The target is dynein light chain Tctex-type 1, a small subunit of the cytoplasmic dynein motor. The site centres on an exposed strand edge, with a helix on one side and the largely hydrophobic face of a sheet on the other.

Target sequence: MEDFQASEETAFVVDEVSSIVKEAIESAIGGNAYQHSKVNQWTTNVLEQTLSQLTKLGRPFKYIVTCVIMQKNGAGLHSASSCFWDSSTDGSCTVRWENKTMYCIVSTFGLSI

Starting minibinder, 64 residues: RSIVRFSRPLTVYDDDDDGGGVTAYITVVAVADADDEDDERELRRIAQRTFRATVREVRRWMSQ

A model of the two together, with the target as the first chain:
């Protein structure tokens, strides 16, 4: 993965992106146990709400959003905090969400292109 | 608005179980307001690269 760097000091604010993503995840899958037949719908709902809200911010970014939903399968040794790179570069935000039956990991990248 | 989407279900089967496994669903979406084919092509390239990197990380996670 190439680094995402803003060509100038940009207004990519991690807290506002994180809040948008957390709400999108809760709206789409909150309160549900993992259901394989629903995963496509859930990822679509998360991504559409996330992108819609990001566009409303009016920031001069193009966005790439990744969404991973992973079923928990007796995986007490796995941790969402250890499953992806922990980049602190400007222009990216990773939200790690989980419940008793699944993980949902959403990364958002803001591109000035 | 242009949207580029890559999606892939990823299933890992246990050696002891023919039908069981850990399942992940990976989606990458890029959204652009660009009307230019060059911008869309660049976004598609970045999204595809991001998708492949994400698949590698998920496979690593599923193997732990």
């Amino acid at each position: 993965m190439e680094d995402f760097q803003a060509s100038e000091e940009t207004a990519f604010v991690v807290d506002e992106v994180s809040s948008i993503v957390k709400e999108a995840i809760e709206s789409a899958i909150g309160g549900n146990a993992y259901q394989h037949s629903k995963v496509n719908q859930w990822t679509t709902n998360v991504l559409e709400q996330t992108l819609s809200q990001l566009t409303k911010l009016g920031r001069p970014f193009k966005y790439i959003v990744t969404c991973v939903i992973m079923q928990k399968n007796g995986a007490g040794l796995h941790s969402a905090s250890s499953c992806f790179w922990d980049s602190s570069t400007d222009g990216s935000c990773t939200v790690r969400w989980e419940n008793k039956t699944m993980y949902c990991i959403v990364s958002t990248f803001g591109l000035s292109i | 608005r242009s949207i580029v989407r890559f999606s892939r279900p990823l299933t890992v089967y246990d050696d002891d179980d023919d039908g069981g496994g850990v399942t992940a669903y990976i989606t990458v979406v890029a959204v652009a307001d660009a009307d230019d084919e060059d911008d869309e092509r660049e976004l598609r390239r970045i999204a595809q690269r991001t998708f492949r990197a994400t698949v590698r990380e998920v496979r690593r996670w599923m193997s732990q």

The binder's second strand pairs through its backbone with the target's strand from Y63 to Q71. Binder residues 25, 27, 29 and 31 face the target's helix, while 24, 26 and 28 join the binder's own helix in covering the sheet. Every structure and outcome here is computed rather than measured.

## Mutant 1: T23D, E57Q

With T23D and E57Q, the binder is predicted to hold the target about as firmly as before. D23 keeps the backbone hydrogen bond to the target's Q71, which needs no particular side chain. On the binder's helix, Q57 only grazes the target's F84, where glutamate rested. The starting sequence remains the working design.

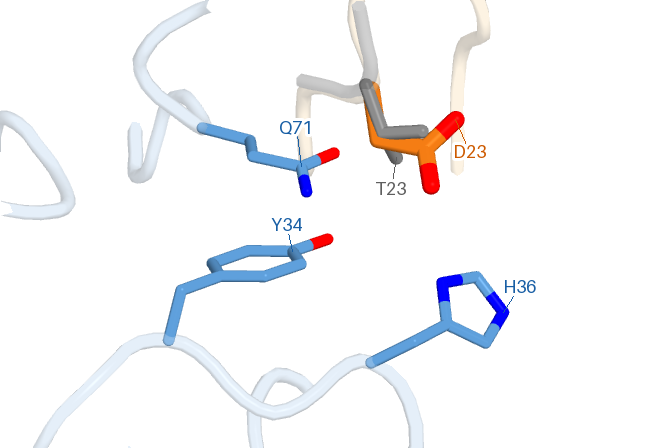
T23D near the target's Y34, H36 and Q71, with the old side chain gray, the new one orange and target residues blue. These views use one predicted model apiece and draw its polar contacts as dashes; the text follows the consensus of the predictions, so the two can differ.

## Mutant 2: T27W, L43D

This variant's engagement with the target likely fades sharply, and no reliable bound structure emerges. T27 sat mid-strand against the target's L47, where tryptophan may be too bulky. L43, in the binder's helix, lay against the target's K62 and I113, a contact poorly suited to a short, charged aspartate. Either edit could be responsible, and neither is kept.

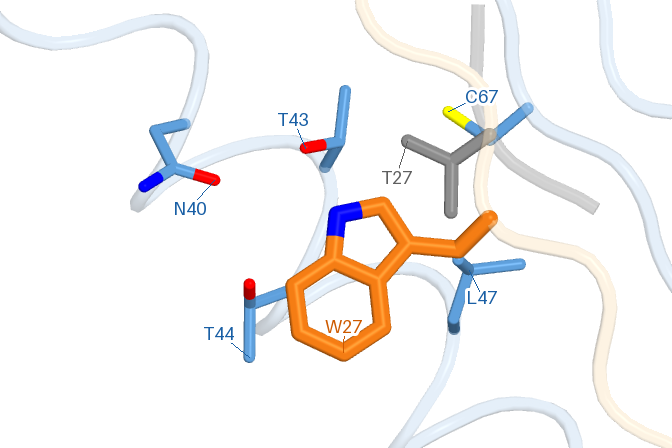
T27W with the target's N40, T43, T44, L47 and C67.

## Mutant 3: R1K, A47M

R1K and A47M are predicted to be roughly equivalent to the working design. Residue 1 only brushes the target's T55 either way. The longer M47 reaches from the binder's helix onto the target's I64, but the binder shifts, and its Y25 changes backbone partner from the target's I69 to Q71. Gains and losses may cancel, and the edits are dropped.

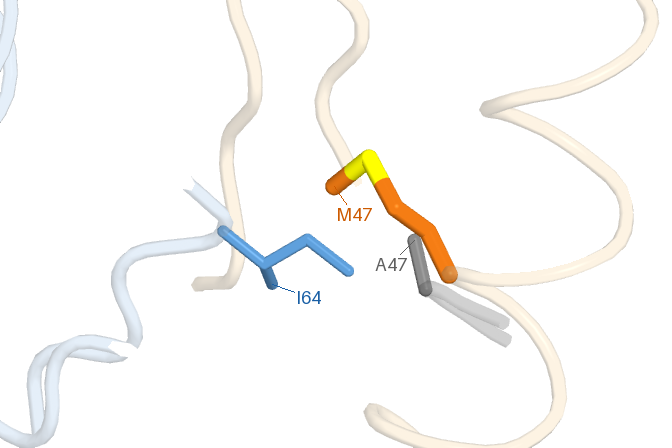
A47M beside the target's I64.

## Mutant 4: A30L, E57D

With A30L and E57D included, the binder is expected to underperform the working design. L30 adds packing from the strand onto the target's I64, but the shorter D57 leaves the target's F84. The binder's W61 also loses F84, and its L43 loses I113. Leucine may be wedging the binder's helix away, though the shortened acid could also explain the decline.

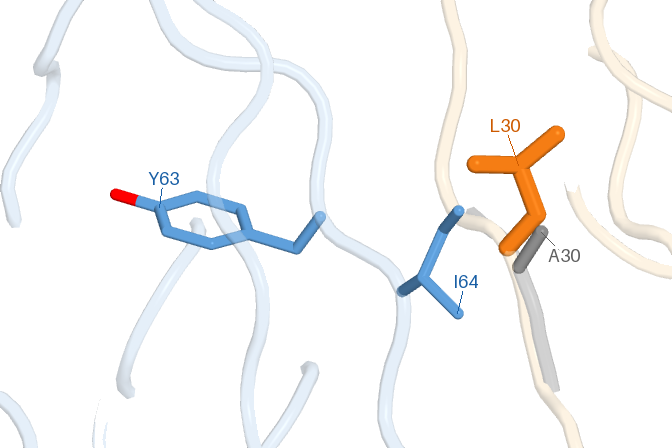
A30L beside the target's Y63 and I64.

## Mutant 5: A34D, T50I

With A34D and T50I, the modelled hold on the target is about the same. Loop residue 34 gives up a faint contact with the target's K62. In the binder's helix, I50 settles onto the target's I64, D86 and F109, and neighbouring R49 forms a salt bridge with D86. The binder's L43 loses I113, however, and the working design stands.

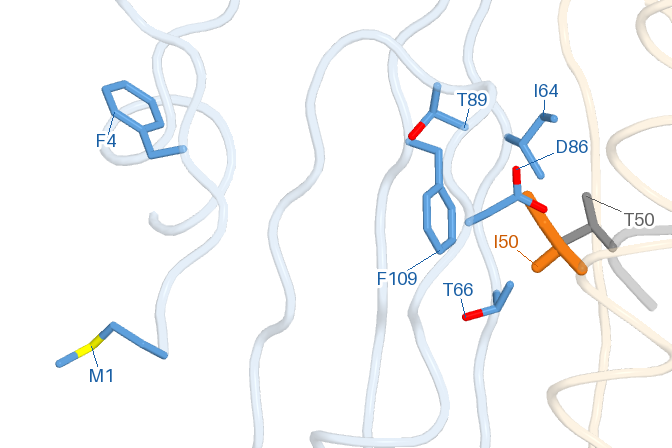
T50I among target residues including I64, T66, D86 and F109.

## Mutant 6: V29I, A30S, A53Q

This variant's engagement likely remains steady. I29 does what valine did, lying against the target's L47 and L51 and pairing with its V65. The small S30 reaches the target's I64, while helix position 53 makes no lasting contact. These edits appear tolerated, but none is carried forward.

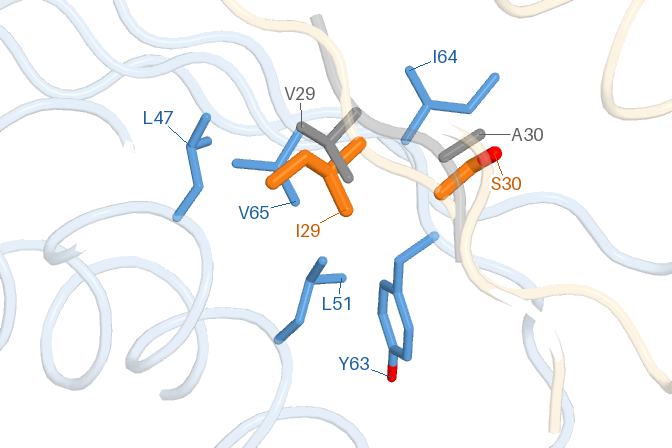
V29I and A30S with the target's L47, L51, Y63, I64 and V65.

## Mutant 7: T23Y, V31L

T23Y and V31L are predicted to bind more strongly than the working design. Threonine 23 offered just a backbone bond to the target's Q71. Tyrosine keeps it and lays its ring against the target's Y34 and H36, a plausible source of the gain. At the strand's other end, L31 stays on the target's L51 but loses the backbone bond to Y63. Both edits enter the working design.

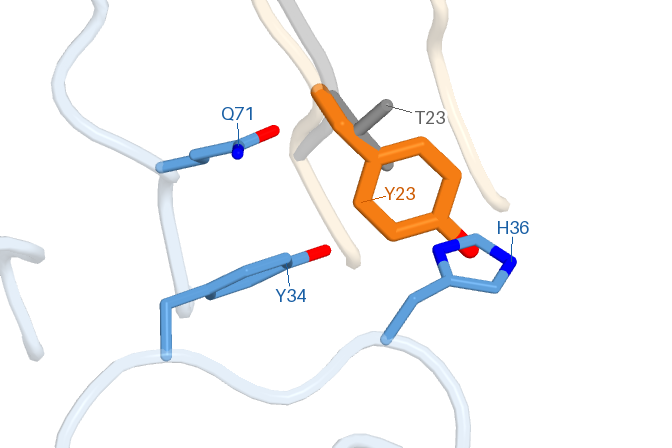
T23Y with the target's Y34, H36 and Q71.

## Mutant 8: V22Y, V29I, L31V

Carrying V22Y, V29I and L31V, the binder is expected to fall short of the working design. Y22 hydrogen-bonds to the target's N73 but gives up valine's packing on M70. I29 keeps the same partners, and V31 regains the backbone bond to the target's Y63. Since V29I was tolerated earlier, the bulk at 22 or the smaller side chain at 31 is the likelier cost.

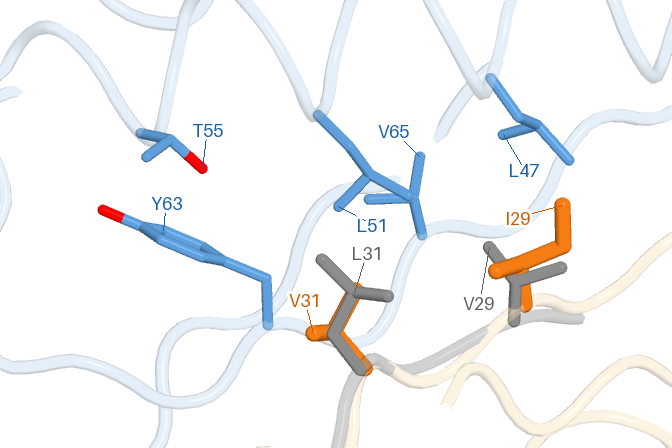
V29I and L31V with the target's L47, L51, T55, Y63 and V65.

## Mutant 9: L31R, I46K

With L31R and I46K, the binder is predicted to hold the target less firmly. R31 only skims the target's L51, and K46, in the binder's helix, keeps the target's L111 but loses I64. The salt bridge from the binder's D39 to the target's K62 also goes. Both edits put positive charge on hydrophobic surface near that lysine, which probably suits neither position.

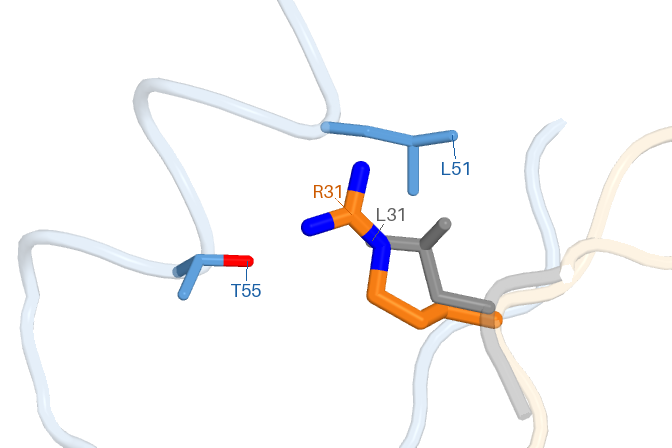
L31R beside the target's L51 and T55.

## Mutant 10: Y23R, I26N

This variant's engagement likely falls steeply. R23 loses both the ring packing on the target's Y34 and H36 and the backbone bond to Q71. Polar N26 hardly meets the target's V68, which isoleucine covered. The binder shifts and its Y25 leaves the target's N40 and T43, suggesting that the two edits together unseat the strand.

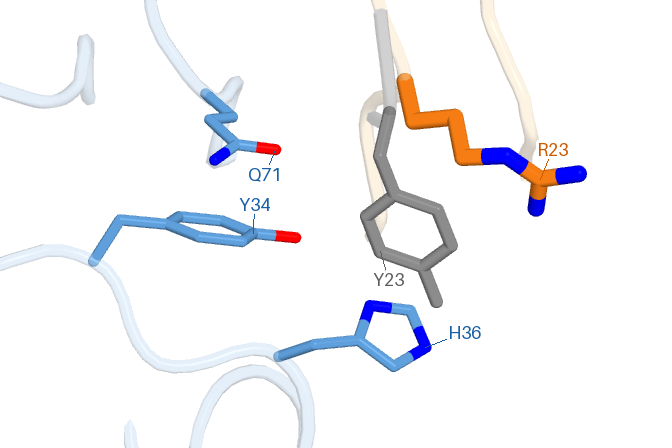
Y23R with the target's Y34, H36 and Q71.

## Mutant 11: V22T, T50I

V22T and T50I give stronger predicted binding than the working design. T22 touches the target's M70 and N73 more lightly than valine did. I50 meets the same I64 and F109 as threonine, now with a wholly nonpolar side chain, and the binder's L43 and A47 close onto I64. Better burial may explain the gain, although T50I brought none in mutant 5, with a different partner edit and background. Both edits are carried forward.

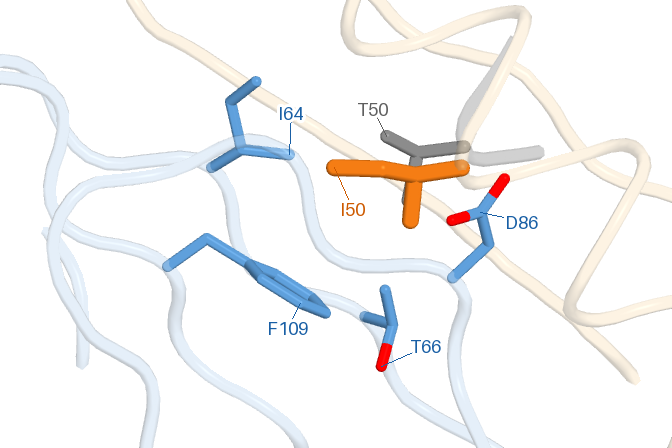
T50I with the target's I64, T66, D86 and F109.

## Mutant 12: Y23T, M62L

With Y23T and M62L included, the binder is expected to trail the working design. T23 still pairs with the target's Q71 but no longer covers H36. At the end of the binder's helix, L62 lies on the target's M70 as methionine did. The missing ring is the likelier cause, and a salt bridge gained between the binder's R49 and the target's D86 does not compensate.

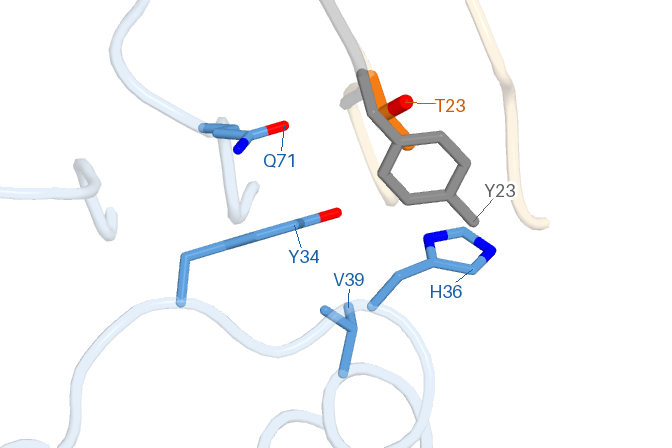
Y23T with the target's Y34, H36, V39 and Q71.

## Mutant 13: Y25S, A53P

With Y25S and A53P, the predicted hold is far weaker. Y25 spanned the target's V39, N40 and T43 and hydrogen-bonded to N40, whereas serine keeps only the backbone pairing with I69. Position 53 has no lasting target contact, but proline there could distort the binder's helix, so the loss cannot be assigned to serine alone.

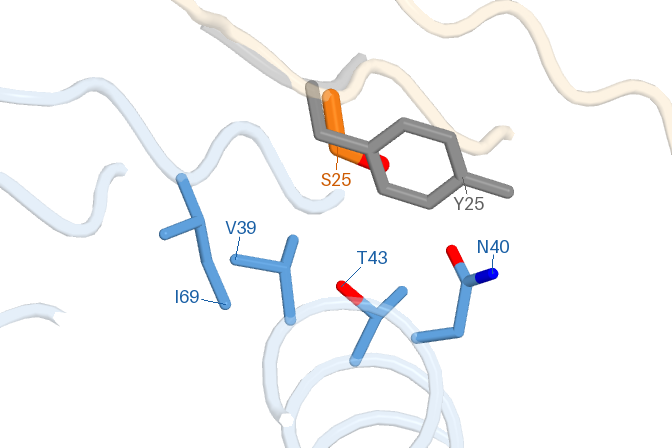
Y25S with the target's V39, N40, T43 and I69.

## Mutant 14: L31V, E57M

This variant's engagement likely weakens. V31 keeps the target's L51 and restores the backbone bond to Y63. M57 spreads across the target's C83, F84 and W85, and the binder's V58 and W61 gain packing on F84. These richer contacts do not explain the decline, though L31V also featured in mutant 8, hinting that leucine is preferred.

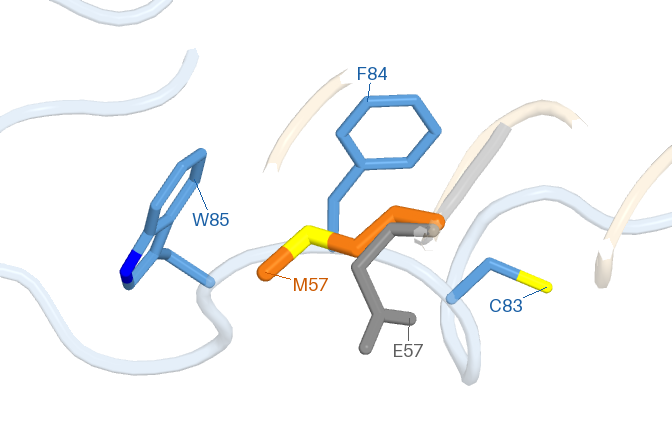
E57M against the target's C83, F84 and W85.

## Mutant 15: G21P, Y25R, A30G

G21P, Y25R and A30G come out stronger than the working design in prediction. R25 loses the target's T43 but keeps V39 and the hydrogen bond to N40, its long stem and polar tip apparently standing in for tyrosine. G30 eases off the target's I64. P21, like glycine, only skirts the target's Q71 and N73, but may stiffen the loop entering the strand. The contacts show no clear source for the gain, and all three edits are adopted.

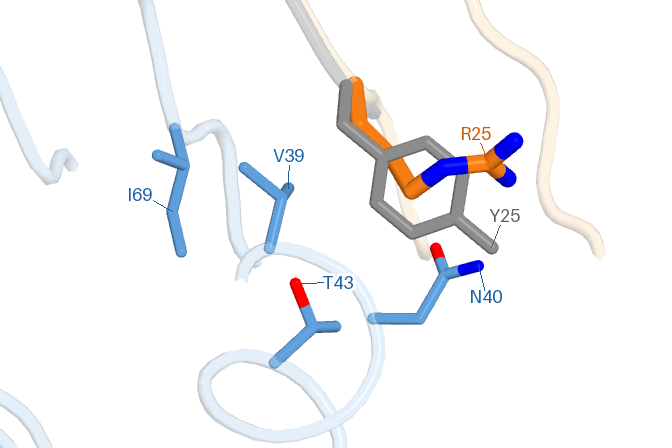
Y25R with the target's V39, N40, T43 and I69.

## Mutant 16: Y23T, V55A

Carrying Y23T and V55A, the binder is expected to lag far behind the working design. T23 still touches the target's H36 but loses V39 and the backbone bond to Q71. This second decline with Y23T supports a role for the ring. Position 55 has no lasting target contact, although trimming it may loosen the binder's own core.

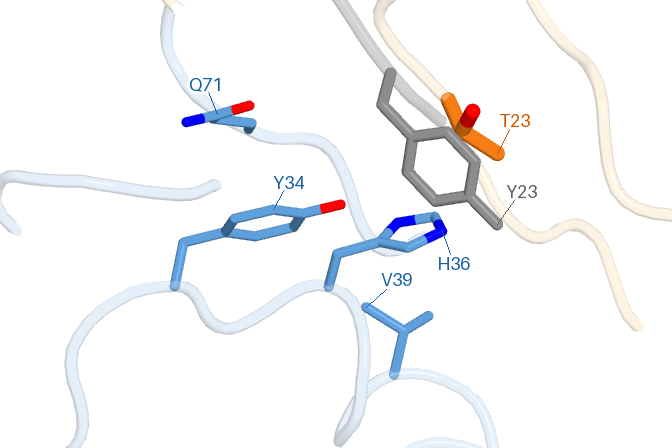
Y23T beside the target's Y34, H36, V39 and Q71.

## Mutant 17: P21A, V28A

With P21A and V28A, the binder is predicted to hold the target much less firmly. A28 scarcely reaches the target's T66, where valine fitted, and A21 loses proline's faint contacts. A cavity in the middle of the interface, a weaker strand-forming residue and a looser loop could all contribute.

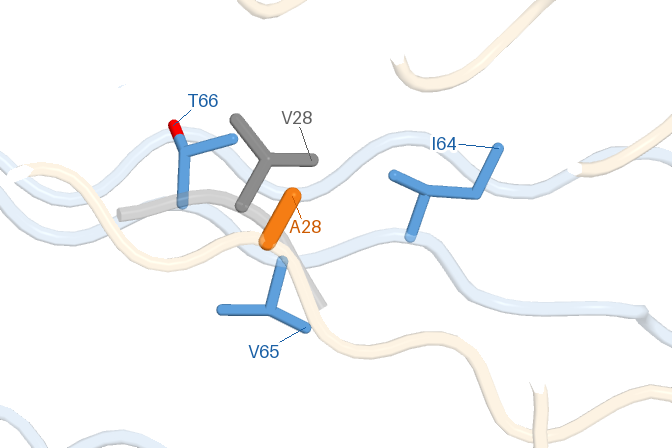
V28A with the target's I64, V65 and T66.

## Mutant 18: T27V, D39F

This variant's engagement likely drops markedly. V27, similar in shape to threonine but without its hydroxyl, keeps the target's L47 and loses T43. F39 trades the salt bridge with the target's K62 for packing on K62 and I64. Further along the binder's helix, I46, I50 and V58 lose the target's L111, I64 and V68 respectively, so the ring may be prying that helix off the sheet.

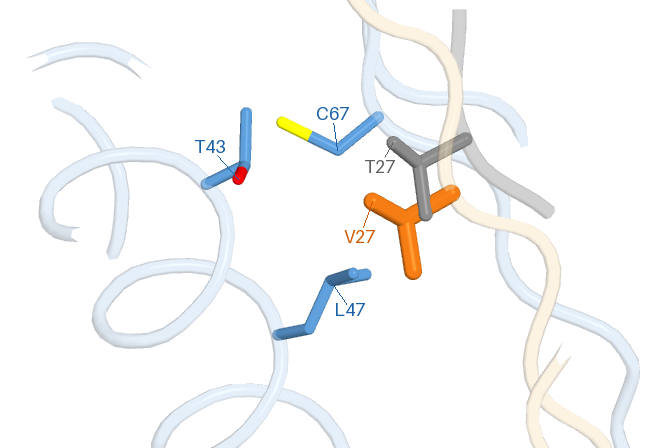
T27V with the target's T43, L47 and C67.

## Mutant 19: Y23L, A47H

Y23L and A47H are far weaker than the working design in prediction. L23 loses the target's H36 and V39 and the backbone bond to Q71. H47 still meets the target's I64, but is bulkier and more polar than alanine. The binder shifts, its T27 unpairing from the target's C67 and its V29 leaving L51. Either edit could be displacing the strand, and neither is kept.

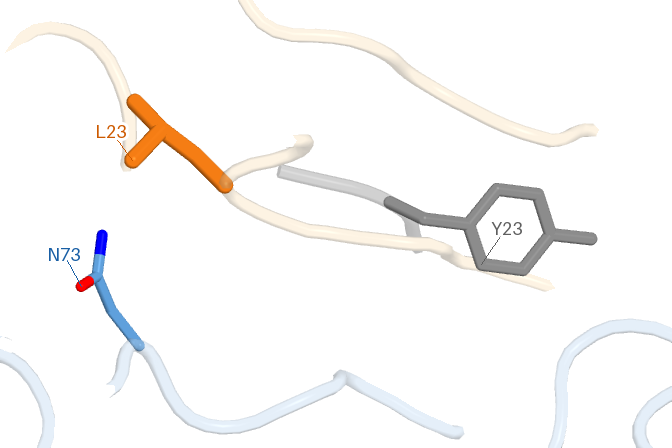
Y23L near the target's N73, with the old binder laid onto the new pose.

## What the target wants

The best design overall is mutant 15, which carries G21P, V22T, T23Y, Y25R, A30G, V31L and T50I. It is predicted to bind far better than the start, with a confidently modelled interface.

Final sequence: RSIVRFSRPLTVYDDDDDGGPTYARITVVGLADADDEDDERELRRIAQRIFRATVREVRRWMSQ

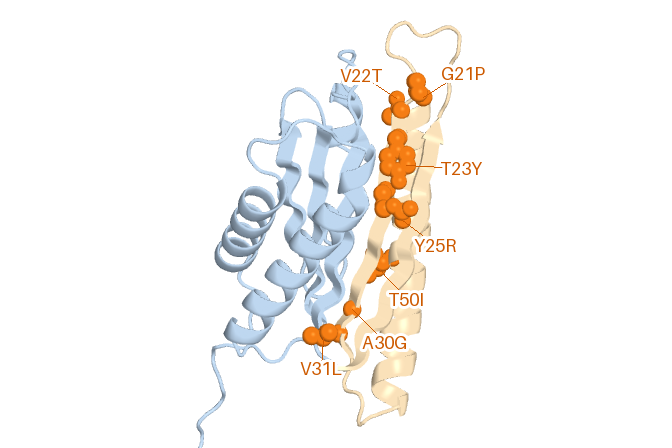
The final complex, with the target pale blue, the binder pale orange and side chains that differ from the start as orange spheres.

The predictions favor a strand paired with the target's V65, C67, I69 and Q71. Facing the target's helix, the binder does best with tyrosine at 23 against H36, a long hydrogen-bonding side chain at 25 for V39 and N40, threonine at 27, and valine or isoleucine at 29 for L47 and L51. Leucine appears preferable at 31, although it is not among the final model's firm contacts.

Over the sheet, they favor branched hydrophobic residues at binder positions 26 and 28, for the target's V68 and T66, and a small residue at 30. The binder's helix should cover the target's I64, F109 and L111 with L43, I46, A47 and I50, and keep D39 opposite K62. Its V58, W61 and M62 cover the region around the target's V68, M70 and F84, though these positions are little explored.

Because edits came in groups, these preferences are inferences. The predictions argue against charged or polar groups on the hydrophobic patches, large rings at binder positions 27 and 39, shrinking 23, 25 or 28, and proline within the helix. They also give little reward to added contacts that come with a displaced strand or helix.